The target is a DUF2690 domain-containing protein from an unclassified Streptomyces, and the sequence used may be a single domain of it. Its site spans strands, loops and helices, and mixes aromatic rings with acidic and basic side chains. The binder is a nanobody. All structures and binding outcomes here are predicted by computation, and none is measured.

Target sequence: VAVSRWVMVSGRGAQRIASGLRPDTITQRETATGAWVELRHSRICGTTWARMWGGRIGDRIEFVVPGRAGSAHAAEVGNAVEADTYVYTMMAVTAPGTAVRACFLPAGTDTGKRECFDGRVT

Starting nanobody: QVQLVESGGGLVQAGDSLRLSCAASGRTFRLRTMAWFRQAPGKEREFVAAINLRGGSTYYADSVRGRFTISKDNAKNTVNLRMNSLKSEDTAIYYCAARFVPVRNSNIEDYEIDYWGQGTQVTVSS

This is the structural model for those sequences.
Amino acid sequence: VAVSRWVMVSGRGAQRIASGLRPDTITQRETATGAWVELRHSRICGTTWARMWGGRIGDRIEFVVPGRAGSAHAAEVGNAVEADTYVYTMMAVTAPGTAVRACFLPAGTDTGKRECFDGRVT
Amino acid sequence: QVQLVESGGGLVQAGDSLRLSCAASGRTFRLRTMAWFRQAPGKEREFVAAINLRGGSTYYADSVRGRFTISKDNAKNTVNLRMNSLKSEDTAIYYCAARFVPVRNSNIEDYEIDYWGQGTQVTVSS
């Protein structure tokens, strides 16, 4: 299920959505199965999350702030429509300098194909 | 990593036609949708038209359907908007937009756009 940018920014800042309010991409990586995973940060809201596109039904992403208990969020491609959309995790409050991680978990039975990507909030 | 550059805006009279172009450059190979949005003074930016870069299917806002045509040309990273029968309410800054997922309907949202152009002004006088 997609989560809108204005939901992630906390409150309705529609006029702030103009060119200067778009999230930054910290890390962008293509997975072995061809999905794309990004770590995204909103300077306005002070939050970070992960998103993916190009996934298959059952593919998952996880977002975590390493060392912060309870920070993990996950999202899954639940159906064919979602495979053609951006799929987002929930976001976490992150100050500049915070280390963040996204992991991609491909659909199927082989957990050894997990791929993790690190970034740092600027 | 993708740059979008619009051209073709200007001042025209009601009833005239105008053609906008958007050239995409950079790492464009994974783009799936190109689109036009517009923003009139004091209003939120609104969807105008979109085209899937694979297959070529198109979608339009109700306010422009039948008058505007989005197309891609032989250079596969250039998209045009032909605007016929222009009205004063079409006056706006027109923005080229691109994203990594296909478009399925006319409800494409501003926040799902990954790249925006600088905009080109279209002014329709009576």

Numbering runs sequentially along each chain, with no antibody scheme. At the start, CDR3 makes most of the contacts, chiefly around the target's Trp53 and Tyr86. Each variant is built from the reference, the best design so far, and compared with it. All changes are in the binder.

Changing phenylalanine 100 to isoleucine and aspartate 114 to leucine gives a large predicted loss. In the reference, Phe100 lies against the target's Trp53 and Tyr86, while Asp114 forms a salt bridge with target Arg51 and a hydrogen bond to Tyr86. The variant cannot be placed reliably. Losing either the ring or the polar group could be responsible.

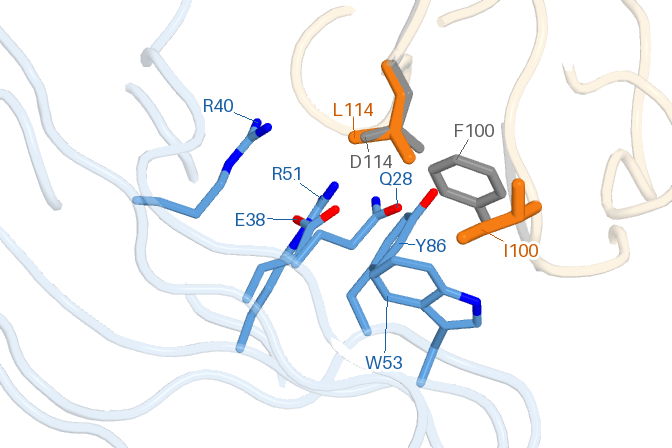
Phenylalanine 100 to isoleucine and aspartate 114 to leucine, laid onto the reference pose, with old side chains gray, new ones orange, and target residues including Arg51, Trp53 and Tyr86 blue. The close-ups each come from a single predicted structure, whose polar contacts are dashed; the description keeps to bonds found in a majority of the models.

Phenylalanine 100 to histidine with aspartate 114 to threonine brings a predicted gain and becomes the reference. His100 keeps the packing against target Trp53 and a backbone hydrogen bond to Tyr86, though it no longer leans on that tyrosine. Thr114 hydrogen-bonds to the target's Arg51 and Tyr86. The pose shifts: binder Arg32 pairs with target Asp84, and binder Gln39 hydrogen-bonds to target Arg22, which also comes near the like-charged binder Arg45. A ring and a polar group are both preserved, but neither change can be credited alone.

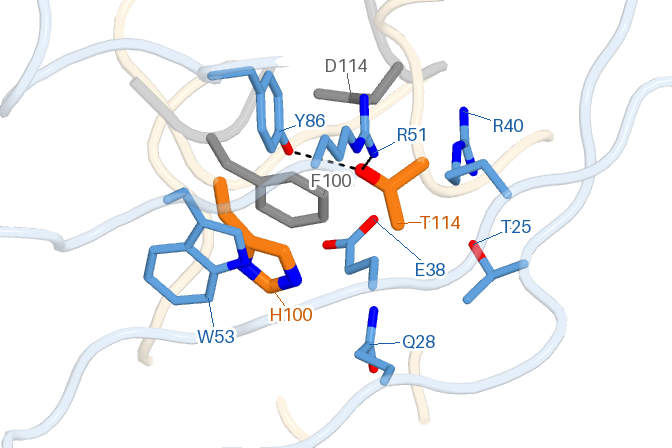
Phenylalanine 100 to histidine and aspartate 114 to threonine, with target Arg51, Trp53 and Tyr86.

With histidine 100 to isoleucine and valine 101 to aspartate, the result is a large predicted loss. His100's ring no longer meets target Trp53, and Val101, which rests on target Thr85 and Tyr86, gives way to a charge that is costly to bury. No dependable pose emerges, so both explanations are inferences.

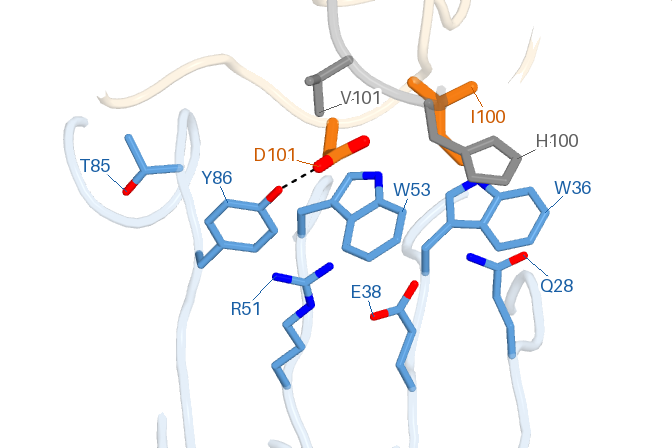
Histidine 100 to isoleucine and valine 101 to aspartate, near target Trp53, Thr85 and Tyr86.

Asparagine 107 to valine and tyrosine 111 to phenylalanine yield a predicted gain, and both are carried forward. Position 107 has no consistent target contact in either form. At 111, the ring stays against target Pro23 and Tyr88, trades Ile17 for Val7, and the backbone still bonds to target Arg40. Dropping the hydroxyl may suit this largely nonpolar patch, although an indirect effect of Val107 is also possible.

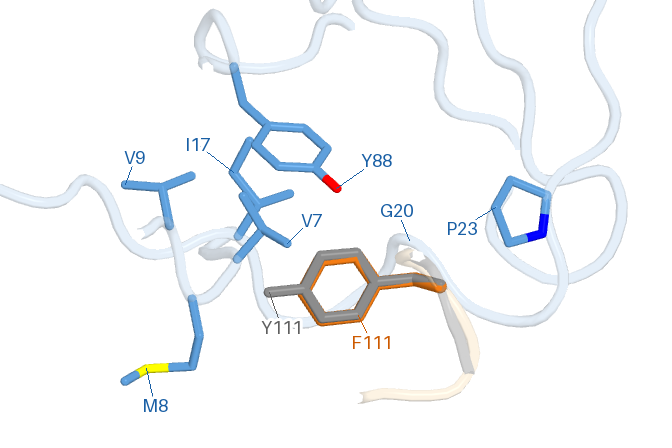
Tyrosine 111 to phenylalanine, among target Val7, Ile17, Pro23 and Tyr88.

Changing aspartate 110 to leucine and threonine 114 to aspartate leaves predicted binding about level, so the reference stands. Position 110 only grazes the target, at Arg22 before and Ser19 after. Asp114 restores the salt bridge to target Arg51 and keeps the bond to Tyr86. As the pose shifts, binder Glu112 gains contacts with target Tyr86 and Tyr88, while binder Arg30 leaves target Trp36. Position 114 seems to accept either small polar residue.

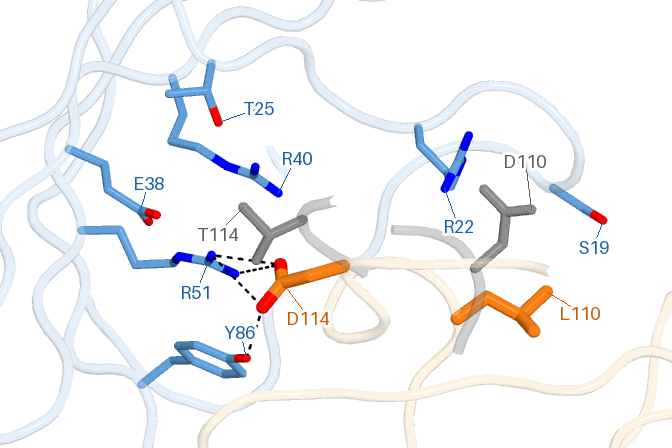
Aspartate 110 to leucine and threonine 114 to aspartate, with target Ser19, Arg22, Arg51 and Tyr86.

Glutamate 112 to phenylalanine, paired with threonine 114 to arginine, produces a large predicted loss. Both original residues hydrogen-bond to target Arg51, Glu112 through its backbone. The variant has no trustworthy pose. Removing an acid and adding a long cation beside that arginine plausibly causes repulsion and crowding.

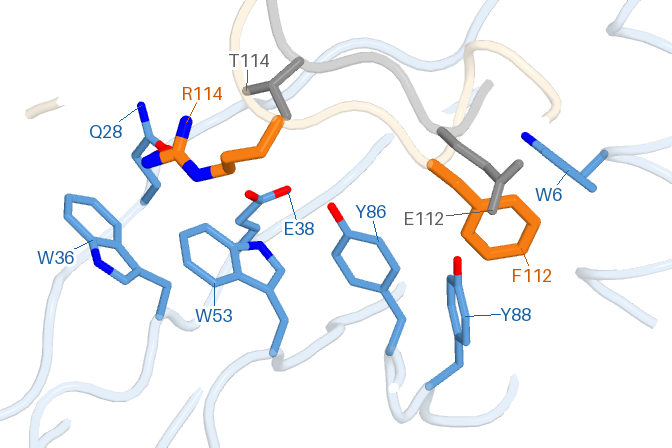
Glutamate 112 to phenylalanine and threonine 114 to arginine, with target Trp53, Tyr86 and Tyr88.

For proline 102 to valine and phenylalanine 111 to leucine, the predicted loss is large. In the reference, Pro102 sits against target Asp84, and Phe111 against target Val7, Pro23 and Tyr88. The variant finds no clear placement. Proline may hold the loop in shape, and leucine may cover the patch less well than a flat ring.

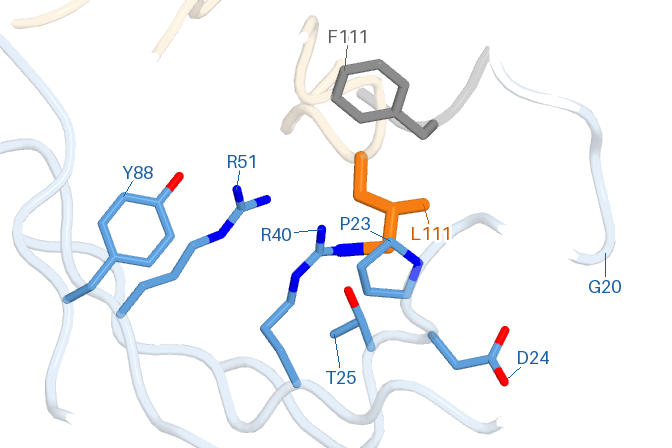
Phenylalanine 111 to leucine, near target Pro23, Arg40 and Tyr88.

Arginine 30 to serine, in CDR1, together with glutamate 112 to glutamine gives a predicted loss. Arg30 forms a salt bridge with target Glu30 and lies along Trp36 and Trp53, whereas serine just brushes Trp53. Gln112 keeps the backbone bond to target Arg51 but carries no charge. Binder Tyr115 also loses its hydrogen bond to target Gln28. This variant alone cannot apportion the cost.

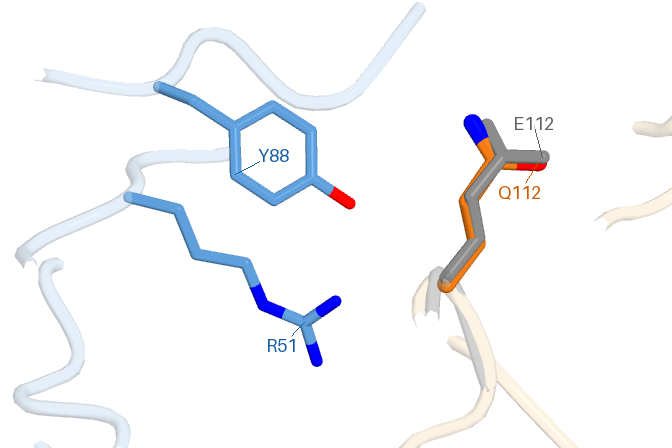
Glutamate 112 to glutamine, beside target Arg51 and Tyr88.

Valine 101 to lysine and arginine 104 to glycine make little predicted difference and are not kept. The pose, however, is different. Val101 contacts the target's Trp53, Asp84, Thr85 and Tyr86; Lys101 keeps Trp53 and pairs with target Glu38, close to the positive Arg51. Gly104 gives up a salt bridge to target Asp84 and only skims Met8 and Tyr86. One ion pair may be compensating for the other.

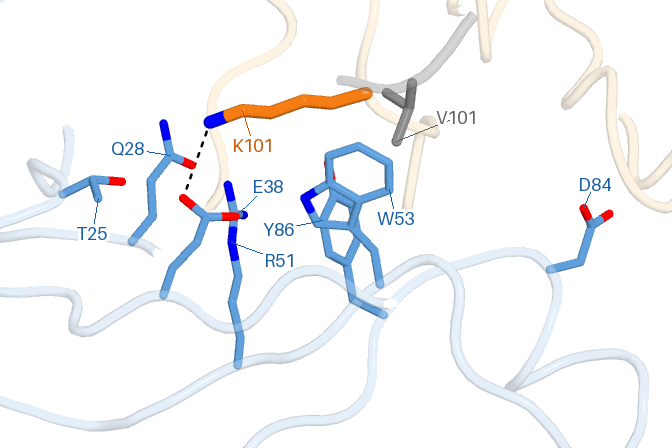
Valine 101 to lysine, with target Glu38, Arg51 and Trp53.

Changing arginine 99 to glycine and threonine 114 to isoleucine leads to a predicted loss. The binder adopts another pose, in which Gly99 lacks arginine's packing against target Tyr86. Ile114 touches target Val3 instead of bonding to Arg51 and Tyr86. Isoleucine is branched like threonine but has no hydroxyl, which may matter, as may the missing side chain at 99.

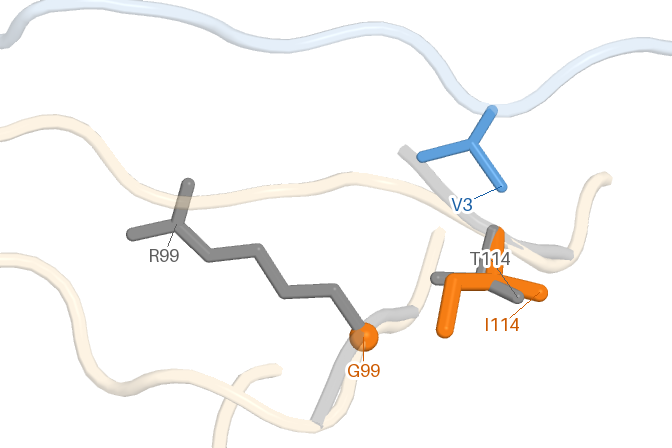
Arginine 99 to glycine and threonine 114 to isoleucine, with target Val3 and the old binder laid onto the new pose.

Arginine 99 to methionine with isoleucine 113 to phenylalanine gives a predicted gain, and this variant becomes the reference. Position 99 still rests on target Tyr86, and the backbone at 113 still bonds to target Arg40, so these contacts do not explain the result. In a shifted pose, binder Glu112 gains packing against target Tyr86 and a hydrogen bond to Tyr88, while binder Arg30 and Val101 lose touch with target Trp36 and Asp84, respectively. Methionine may help by offering a long side chain without positive charge at an arginine-rich site.

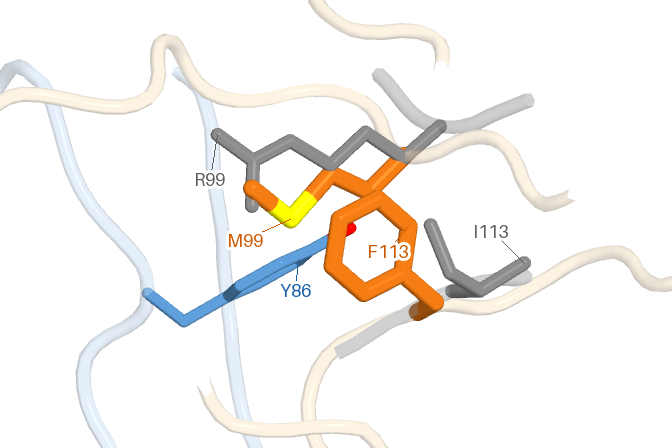
Arginine 99 to methionine and isoleucine 113 to phenylalanine, with target Tyr86.

Arginine 30 to serine and asparagine 52 to arginine bring no clear predicted gain or loss, and the reference stays. Ser30 loses the salt bridge to target Glu30 but still meets Trp53. Position 52, in CDR2, makes no lasting contact either way. The salt bridge therefore looks dispensable here, hinting that Gln112 contributed to the earlier loss with Ser30, although the backgrounds differ.

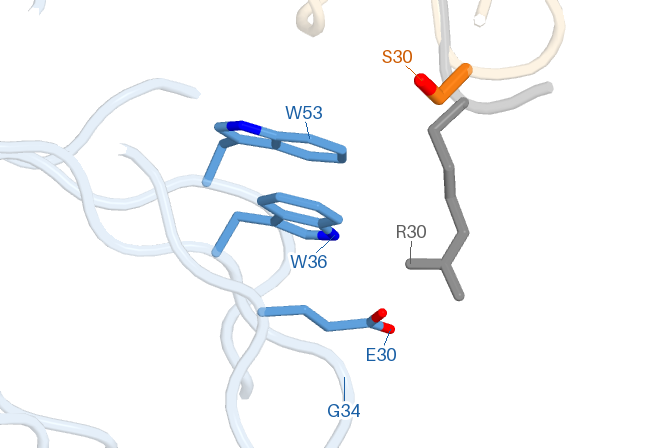
Arginine 30 to serine, near target Glu30, Trp36 and Trp53.

Histidine 100 to phenylalanine and phenylalanine 113 to isoleucine, both returns to starting residues, cause a large predicted loss. The pose changes: Phe100 makes a backbone bond to target Trp53 in place of histidine's packing there and its bond to Tyr86, and Ile113 loses the bond to target Arg40. Both residues make useful-looking contacts in earlier designs, so their effect probably depends on the surrounding loop.

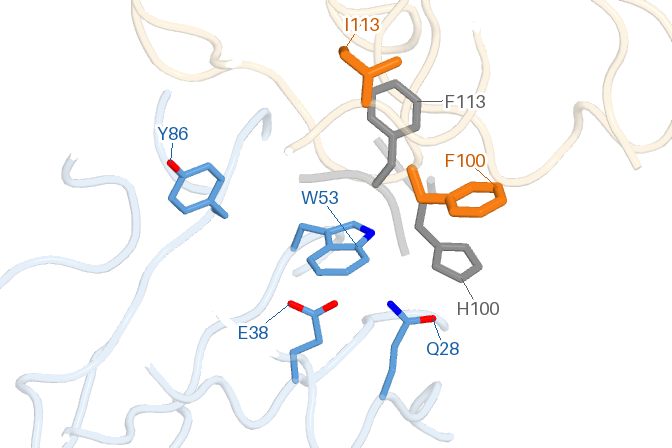
Histidine 100 to phenylalanine and phenylalanine 113 to isoleucine, with target Trp53 and Tyr86.

Changing glutamate 112 to lysine and threonine 114 to lysine results in a large predicted loss. In the reference, Glu112 lies against target Tyr86 and Tyr88, and both positions hydrogen-bond to target Arg51. No convincing pose remains. As with arginine at 114, repulsion from Arg51 is a likely cause.

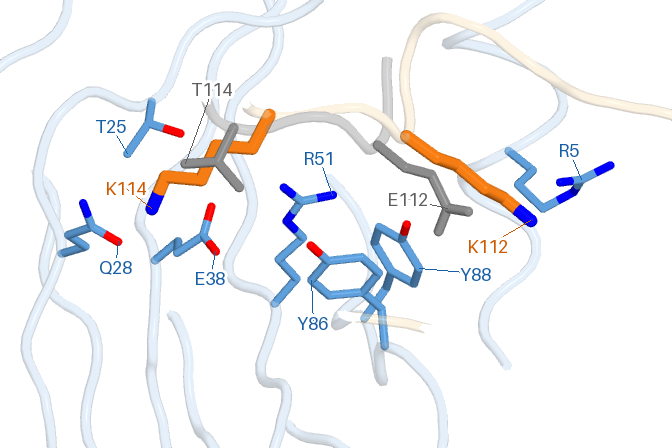
Glutamate 112 to lysine and threonine 114 to lysine, around target Arg51, Tyr86 and Tyr88.

Methionine 99 to tryptophan with arginine 104 to histidine shows a large predicted loss. Met99 fits against target Tyr86 and Arg104 pairs with target Asp84, but the variant cannot be positioned with confidence. Tryptophan may be too bulky, and mostly neutral histidine is a poor salt-bridge partner. Since Arg104 is replaced without clear cost in the Lys101 variant, its removal need not be the whole explanation.

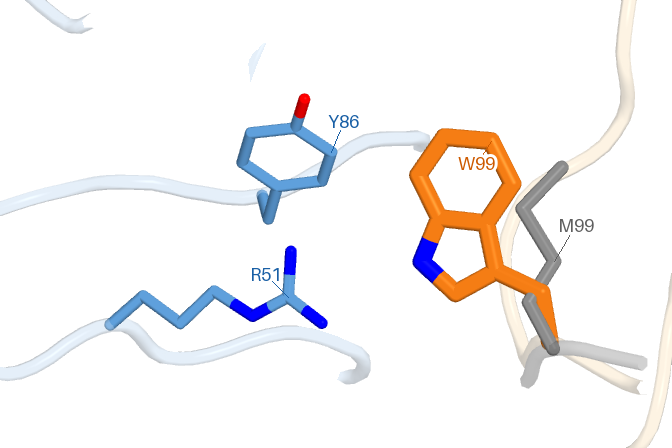
Methionine 99 to tryptophan, beside target Arg51 and Tyr86.

The best design overall carries Met99, His100, Val107, Phe111, Phe113 and Thr114, all in CDR3. It shows a large predicted gain over the start, with a confidently modelled interface.

Final nanobody: QVQLVESGGGLVQAGDSLRLSCAASGRTFRLRTMAWFRQAPGKEREFVAAINLRGGSTYYADSVRGRFTISKDNAKNTVNLRMNSLKSEDTAIYYCAAMHVPVRNSVIEDFEFTYWGQGTQVTVSS

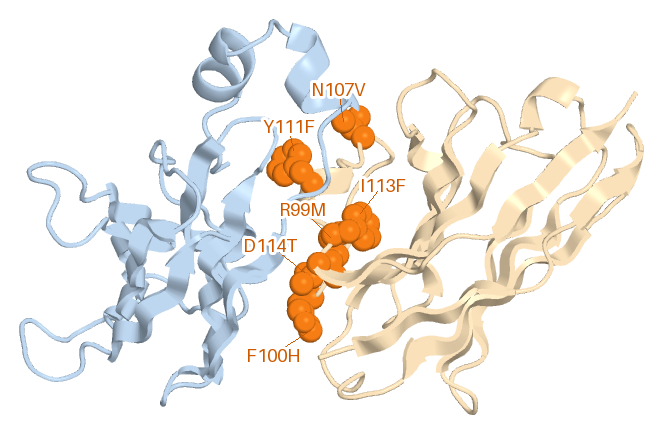
The whole final complex, with the target pale blue, the binder pale orange, and side chains that differ from the start as orange spheres.

The predictions favor a CDR3 that gathers around the target's Tyr86 and reaches Trp53 and Tyr88. In the binder's first contact stretch, that means a flexible, uncharged methionine at 99, histidine at 100, and compact valine and proline at 101 and 102, with Arg32 and Arg104 pairing with target Asp84. In the second, they favor phenylalanine at 111 and 113, glutamate at 112, and backbone hydrogen bonds from these residues to target Arg40 and Arg51. Position 114 does best with a small hydrogen-bonding side chain, threonine or aspartate. Binder positions 30, 52 and 110 appear more tolerant.

Because the changes come in pairs, each single-position preference is an inference. With that limit, the predictions favor avoiding positive charge at 112 and 114, purely aliphatic residues at 100, 111 and 114, aspartate at 101, and either glycine or tryptophan at 99.